Engineer: The target is a putative uroporphyrin-III C-methyltransferase from Hyphomicrobium: MATKSVQRQASIGLKRVYDPPSADDGMRVLVDRLWPRGLSKDAAKVDVWMKEAAPSAELRKWFHHEPERWNEFKHRYRQELAANVDAVEYLRELAKSKPLTLLFAAHDTEHNNAVVLLDFLQHGHAPRPQTSPAQAR

The starting nanobody, numbered sequentially, is: EVQLVESGGGLVQTGGSLRLSCTASGSISSFVFLGWYRQVPGTQYELVAGITSSGVTYYEDSVKGRFTISRDNAKNTLYLQMNSLKPEDTGMYYCAGATRTSPGLSWGQGTQVTVSS

The two are predicted to dock like this:
């Protein structure tokens, strides 16, 4: 069989929103808080603009794409995602039925919010409610 | 291709309620995602509420607690119950969805909601 690691749960990819859409993209989800400059709705072919899954405005402005802030950005954004149970659950449910492509505007394709979100959706966990009696199991 | 047709829009006063309906010409159960979008003039469409085939829902923060999305597969109909309406809810509301195999969203024609003070 193929030697590449094959996704068994869901296929979630990344793409710059300025790159051409493809039928293989599946559900195209924009995860930036601001709409991409100079890109019309028809050209972007964004299926879901999910601003609520993006980093907070404060975190985005603090990061300002500074490379030395990347590790702290990842840490803080993962904390925001852990508290954002509804958005995370929704995206994971979409991915179970149809491939997702997370779209982002950043020029740096390796150090942006979508990279962190992808990893969180595939590997991270939302915190469980602190006071739930089920926590004892 | 499945057609989506919205209805139920209209003029309502602040604090009032409306129920939007979206009827599918084929099987609505084939949609892995359905949602209600609205467009404020001069902006892009924004997802107001969404629902997956398994029933998981999502709401934009501004409508949580006031709007309820639901689907009735037997009637091939998606609903949006809109309560406690505000002037800021005024806009064109569209039903849209994606099937497992579709390359993108199927869109309805829209229904106008106008909330007067």
């Amino acid at each position: 069989m193929a030697t590449k690691s094959v996704q068994r749960q869901a296929s979630i990819g990344l793409k710059r929103v300025y790159d051409p859409p493809s039928a293989d993209d599946g559900m195209r989800v924009l995860v930036d808080r601001l709409w991409p400059r100079g890109l019309s709705k028809d050209a972007a072919k964004v299926d879901v603009w999910m601003k609520e899954a993006a980093p907070s405005a404060e975190l985005r402005k603090w990061f300002h794409h500074e490379p030395e802030r990347w590790n702290e950005f990842k840490h803080r954004y993962r904390q925001e995602l852990a508290a954002n149970v509804d958005a995370v659950e929704y995206l994971r449910e979409l991915a179970k039925s149809k491939p997702l492509t997370l779209l982002f505007a950043a020029h740096d394709t390796e150090h942006n919010n979508a990279v962190v979100l992808l990893d969180f959706l595939q590997h991270g966990h939302a915190p469980r409610p602190q006071t739930s009696p089920a926590q004892a199991r | 291709e499945v057609q989506l047709v919205e209805s139920g829009g209209g003029l309502v006063q602040t604090g009032g309620s409306l129920r939007l309906s979206c009827t599918a010409s084929g099987s609505i159960s084939s949609f892995v995602f359905l949602g209600w979008y609205r467009q404020v003039p001069g902006t892009q469409y924004e997802l107001v509420a969404g629902i997956t085939s398994s029933g998981v829902t999502y709401y934009e923060d501004s409508v949580k607690g006031r709007f309820t999305i639901s689907r009735d597969n037997a009637k091939n109909t998606l609903y949006l119950q809109m309560n406690s309406l505000k002037p800021e809810d005024t806009g064109m509301y569209y039903c849209a969805g994606a099937t497992r195999t579709s390359p993108g969203l199927s869109w309805g024609q829209g229904t106008q909601v106008t909330v007067s003070s």

Analyst: All structures and binding outcomes here are computed predictions, not measurements.

Engineer: Binder Ile51 grazes target Tyr90, and binder Leu105 rests against target Asp47. Does I51E with L105S weaken the interaction?

Analyst: Yes, the predicted interaction weakens greatly, and no reliable pose emerges. Losing either hydrophobic side chain could be responsible.

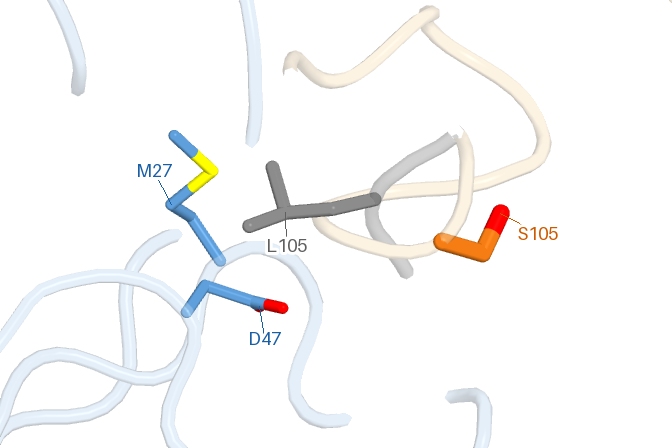
L105S overlaid on the parent pose near target Met27 and Asp47, with the old side chain gray, the new orange and target residues blue. These views use one predicted model apiece and draw its polar contacts as dashes; the description keeps to bonds found in a majority of the models.

Engineer: Binder Tyr58 contacts target Met50 and Tyr90 and hydrogen-bonds to Glu52. How would binding shift with Y58K?

Analyst: It is predicted to stay about level. Lysine touches target Val48, Met50 and Tyr90, bonds to Trp49's backbone and forms a salt bridge with Glu52, perhaps an even trade for the ring.

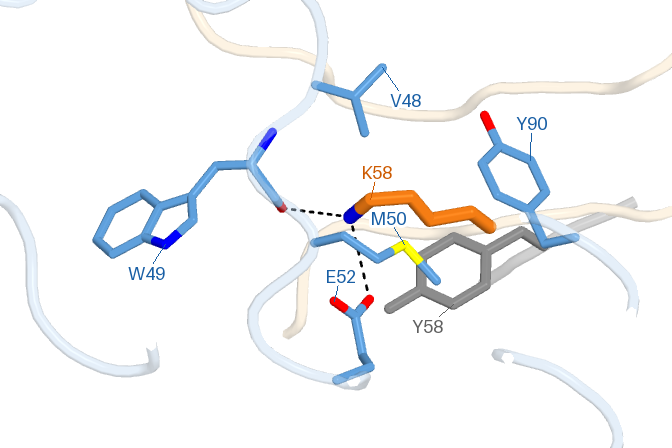
Y58K with target Val48, Trp49, Met50, Glu52 and Tyr90.

Engineer: In CDR3, binder Ser102 hydrogen-bonds through its backbone to target Lys98. Is binding worse or better with S102Q?

Analyst: Neither, by prediction. The bond persists, probably because it needs only the main chain.

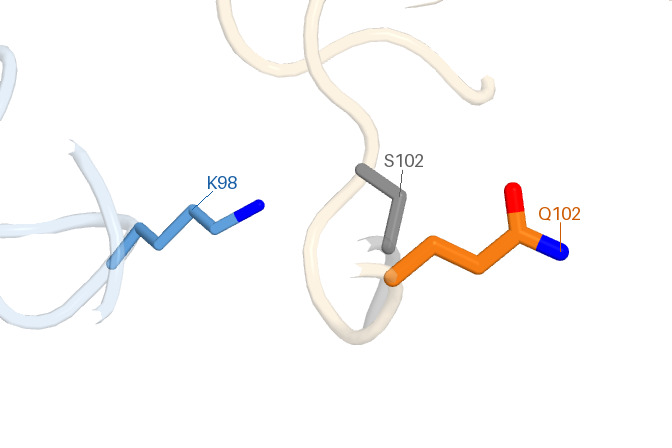
S102Q beside target Lys98.

Engineer: Does Y58A, removing the binder's ring from target Met50, Glu52 and Tyr90, weaken the interaction?

Analyst: No, the modelled interaction is essentially unaffected. Alanine keeps only the Tyr90 contact, suggesting that the ring and its hydrogen bond are dispensable.

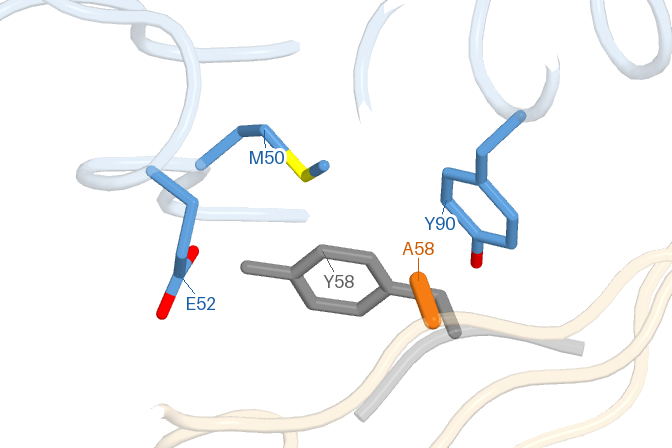
Y58A with target Met50, Glu52 and Tyr90.

Engineer: Binder Ser54 in CDR2 hydrogen-bonds to Glu93 on a target helix. How would binding shift with S54R?

Analyst: Little shift is expected. Arginine forms a salt bridge with Glu93 but approaches target Lys96, so attraction and repulsion may cancel.

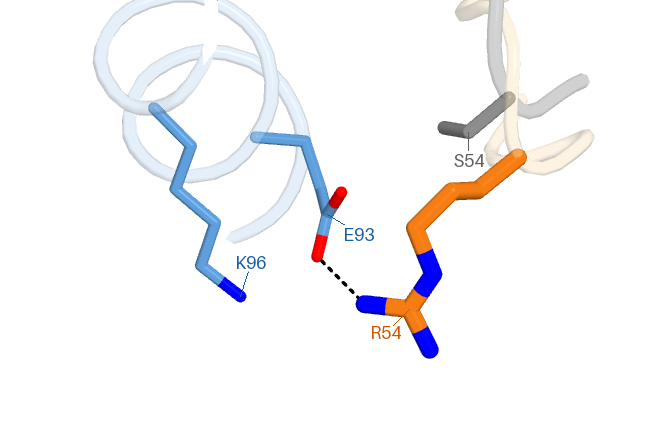
S54R near target Glu93 and Lys96.

Engineer: Binder Phe33 in CDR1 sits against target Met27, Tyr90 and Leu94. Is binding worse or better with F33R?

Analyst: Far worse in the prediction, with no dependable pose. This largely hydrophobic patch probably cannot accommodate a charged group.

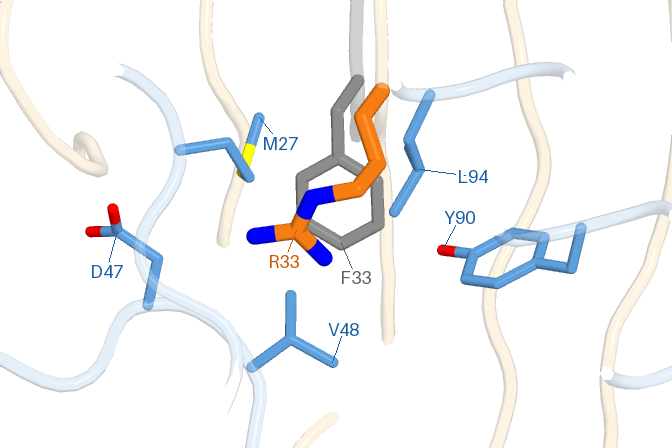
F33R with target Met27, Asp47, Val48, Tyr90 and Leu94.

Engineer: Binder Thr52 touches target Tyr90 and Leu94, while binder Tyr58 meets target Met50, Glu52 and Tyr90. Does T52F with Y58S weaken the interaction?

Analyst: Yes, predicted binding falls sharply, and the placement becomes uncertain. Since position 58 tolerates alanine, phenylalanine crowding the target helix is the likelier cause, though neither replacement is isolated.

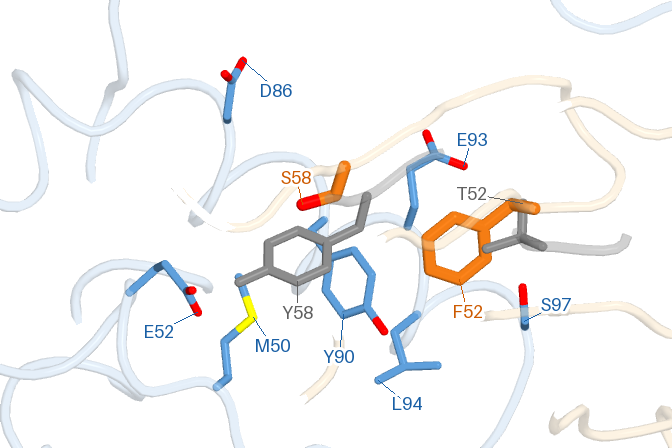
T52F and Y58S with target residues including Met50, Glu52, Tyr90 and Leu94.

Engineer: At those same contacts, how would binding shift with T52K and Y58V?

Analyst: It is predicted to weaken severely, again without a trustworthy pose. A long, charged lysine may fit poorly against target Tyr90 and Leu94, although valine could contribute.

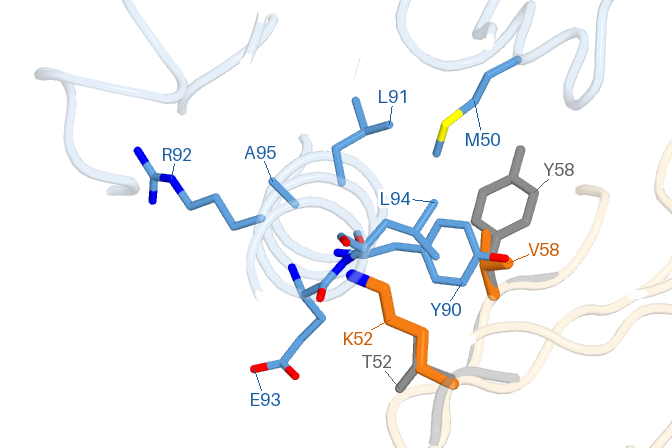
T52K and Y58V overlaid on the parent pose near target Met50, Tyr90, Glu93 and Leu94.

Engineer: Y58H puts a different binder ring beside target Met50, Glu52 and Tyr90. Is binding worse or better?

Analyst: Better, as modelled, and this mutant becomes the parent sequence. Histidine lies against the same residues. Its smaller polar ring may fit more comfortably, but the contacts don't explain the gain.

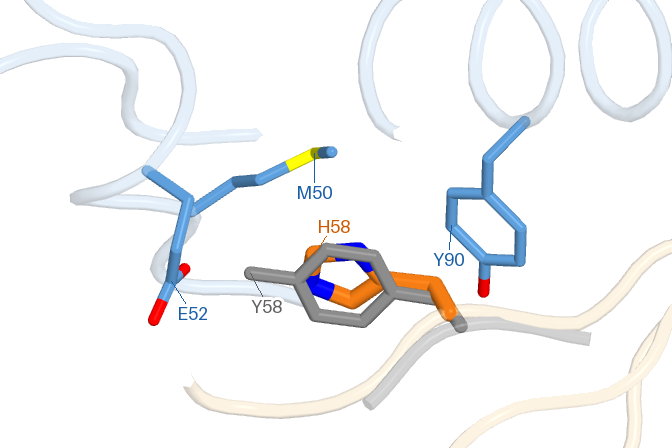
Y58H with target Met50, Glu52 and Tyr90.

Engineer: Does F33L, replacing the binder's ring against target Met27, Tyr90 and Leu94, weaken the interaction?

Analyst: No, computed binding is about the same, and Phe33 stays. Leucine loses Met27 but retains Tyr90 and Leu94, apparently enough hydrophobic contact.

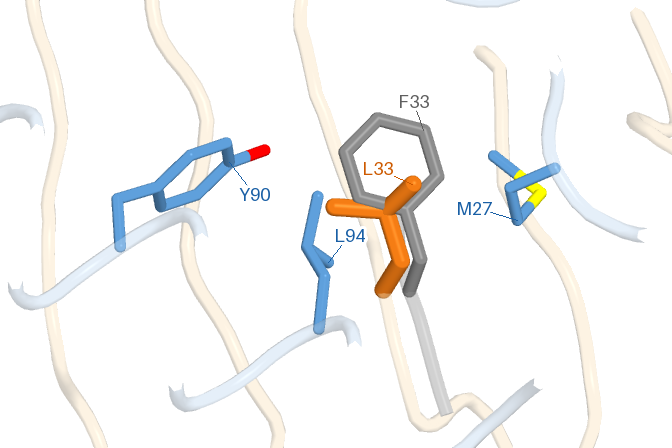
F33L with target Met27, Tyr90 and Leu94.

Engineer: Binder Gly50 in CDR2 only brushes target Tyr90. How would binding shift with G50H?

Analyst: It is expected to weaken greatly. Histidine presses against Tyr90 and hydrogen-bonds to it, and binder Phe33 gains target Val48, but binder Glu46 loses target Trp49. The added bulk may disturb how the surfaces meet, outweighing the new bond.

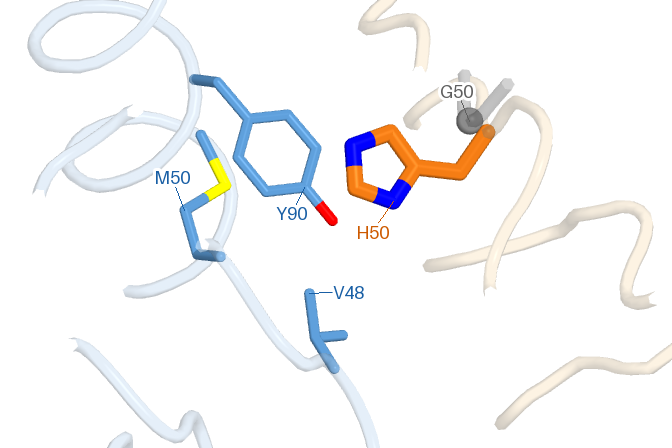
G50H with target Val48, Met50 and Tyr90.

Engineer: Binder Arg100 bonds through its backbone to target Lys98, while binder Pro103 has no consistent partner. Is binding worse or better with R100A and P103N?

Analyst: Better, by prediction, so both join Y58H in the parent sequence. Alanine keeps the backbone bond, and asparagine reaches target Ala23. That contact, a freer loop or less positive charge near Lys98 might help, but neither replacement can take sole credit.

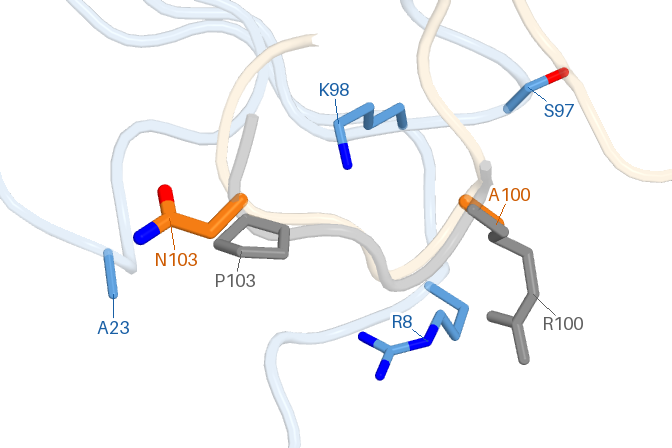
R100A and P103N with target Arg8, Ala23, Ser97 and Lys98.

Engineer: Binder Gly50 and Gly104 lightly touch target Tyr90 and Asp47, respectively. Does G50F with G104E weaken the interaction?

Analyst: Yes, the modelled interaction is far weaker, with no convincing pose. Crowding at position 50 would agree with G50H, though glutamate might also repel Asp47.

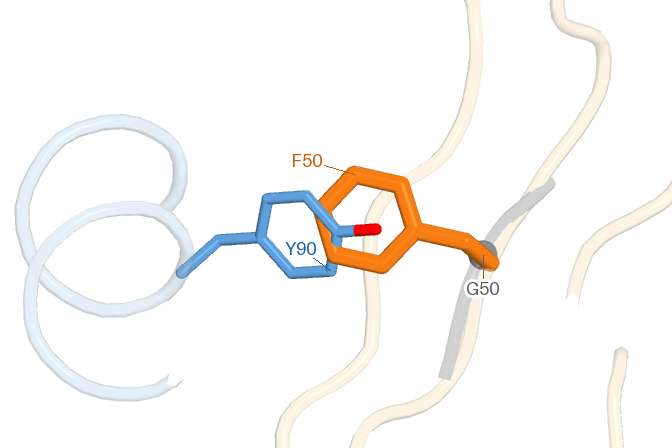
G50F overlaid on the parent pose beside target Tyr90.

Engineer: Binder Ser53 skims target Ser97, and binder Ala100 makes its backbone bond to target Lys98. How would binding shift with S53T and A100L?

Analyst: It is predicted to weaken. Both contacts persist, leaving the decline unexplained and either replacement a possible cause.

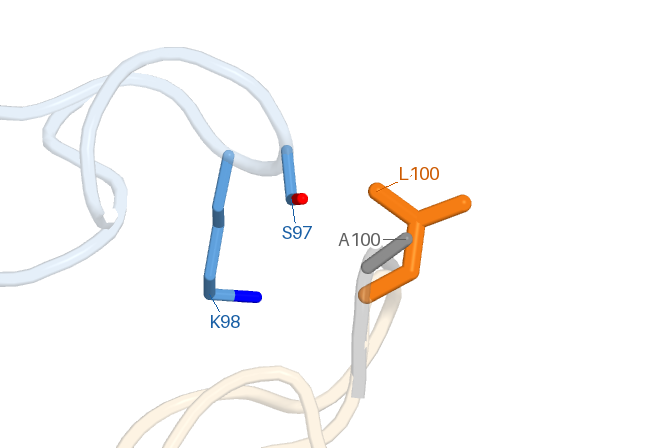
A100L beside target Ser97 and Lys98.

Engineer: Binder Ser102 still has its backbone bond to target Lys98. Is binding worse or better with S102Y?

Analyst: Worse, as computed. That bond survives, but binder His58 loses a hydrogen bond that it makes to target Glu52 in the current parent sequence. Since glutamine is tolerated earlier, the rigid, bulky ring may be shifting the binder.

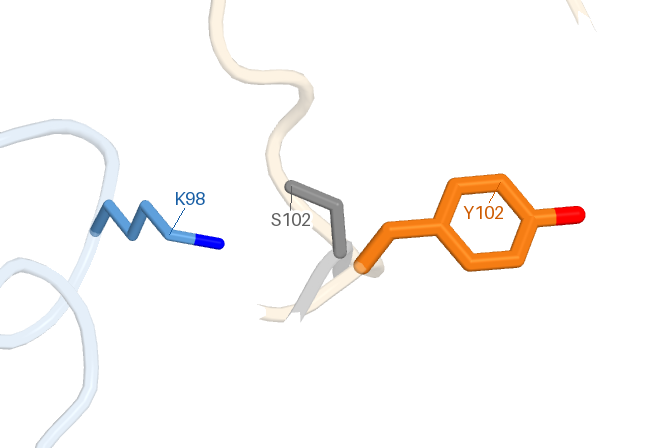
S102Y beside target Lys98.

Engineer: Binder Phe33 still lies against target Met27, Tyr90 and Leu94. Does F33H weaken the interaction?

Analyst: No, the predicted interaction tightens, and the replacement is kept. Histidine retains those contacts, adds target Val48 and hydrogen-bonds to Tyr90. The backbone of binder Ile51 also bonds to Tyr90, while binder Thr52 and Ala98 lose contact with target Leu94 and Lys98, respectively. A compact ring probably preserves packing while offering Tyr90 a polar partner, without arginine's length or persistent charge.

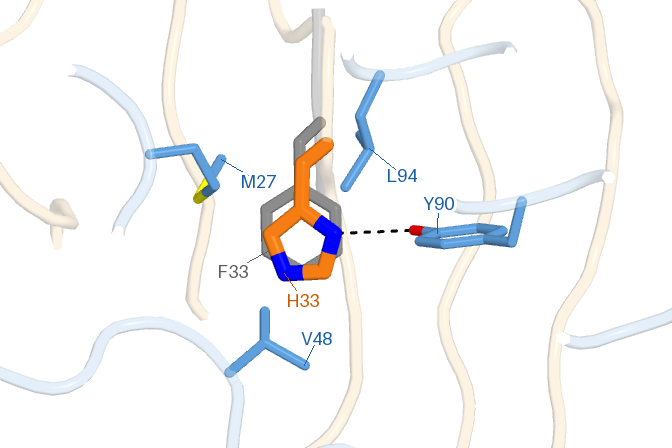
F33H with target Met27, Val48, Tyr90 and Leu94.

Engineer: Which mutant is best overall?

Analyst: The one carrying F33H, Y58H, R100A and P103N, which has a confidently modelled interface and far better predicted binding than the start: EVQLVESGGGLVQTGGSLRLSCTASGSISSFVHLGWYRQVPGTQYELVAGITSSGVTHYEDSVKGRFTISRDNAKNTLYLQMNSLKPEDTGMYYCAGATATSNGLSWGQGTQVTVSS

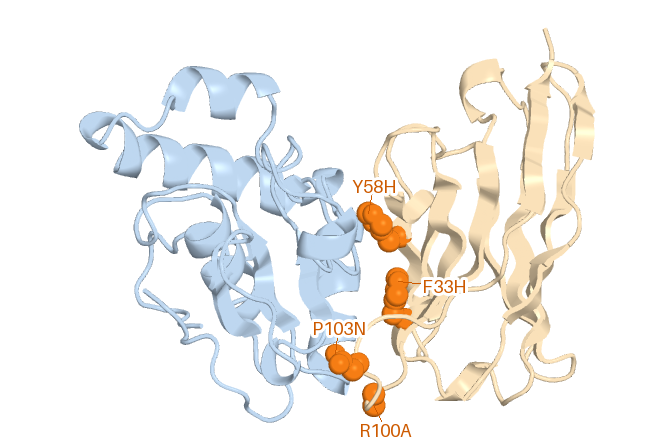
The whole final complex, with the target pale blue, the binder pale orange and side chains that differ from the start as orange spheres.

Engineer: What does this target want from a binder?

Analyst: The predictions favor a close fit around target Tyr90. At binder position 33, that means an uncharged side chain that packs, ideally histidine with its added hydrogen bond. Position 58 is more permissive but also does best with histidine. Nearby, they favor keeping binder Gly50 and, on evidence from paired replacements only, Ile51 and Thr52.

CDR3 holds target Lys98 through the backbone at positions 99, 100 and 102, with Ala100 and Asn103 favored together. Binder Tyr37 and Leu105 meet target Asp47, and binder Glu46 pairs with target Lys51, though their individual contributions are untested.

The predictions disfavor arginine at 33, bulk at 50, tyrosine at 102 and probably large side chains at 52. New salt bridges from 54 or 58 bring no predicted gain.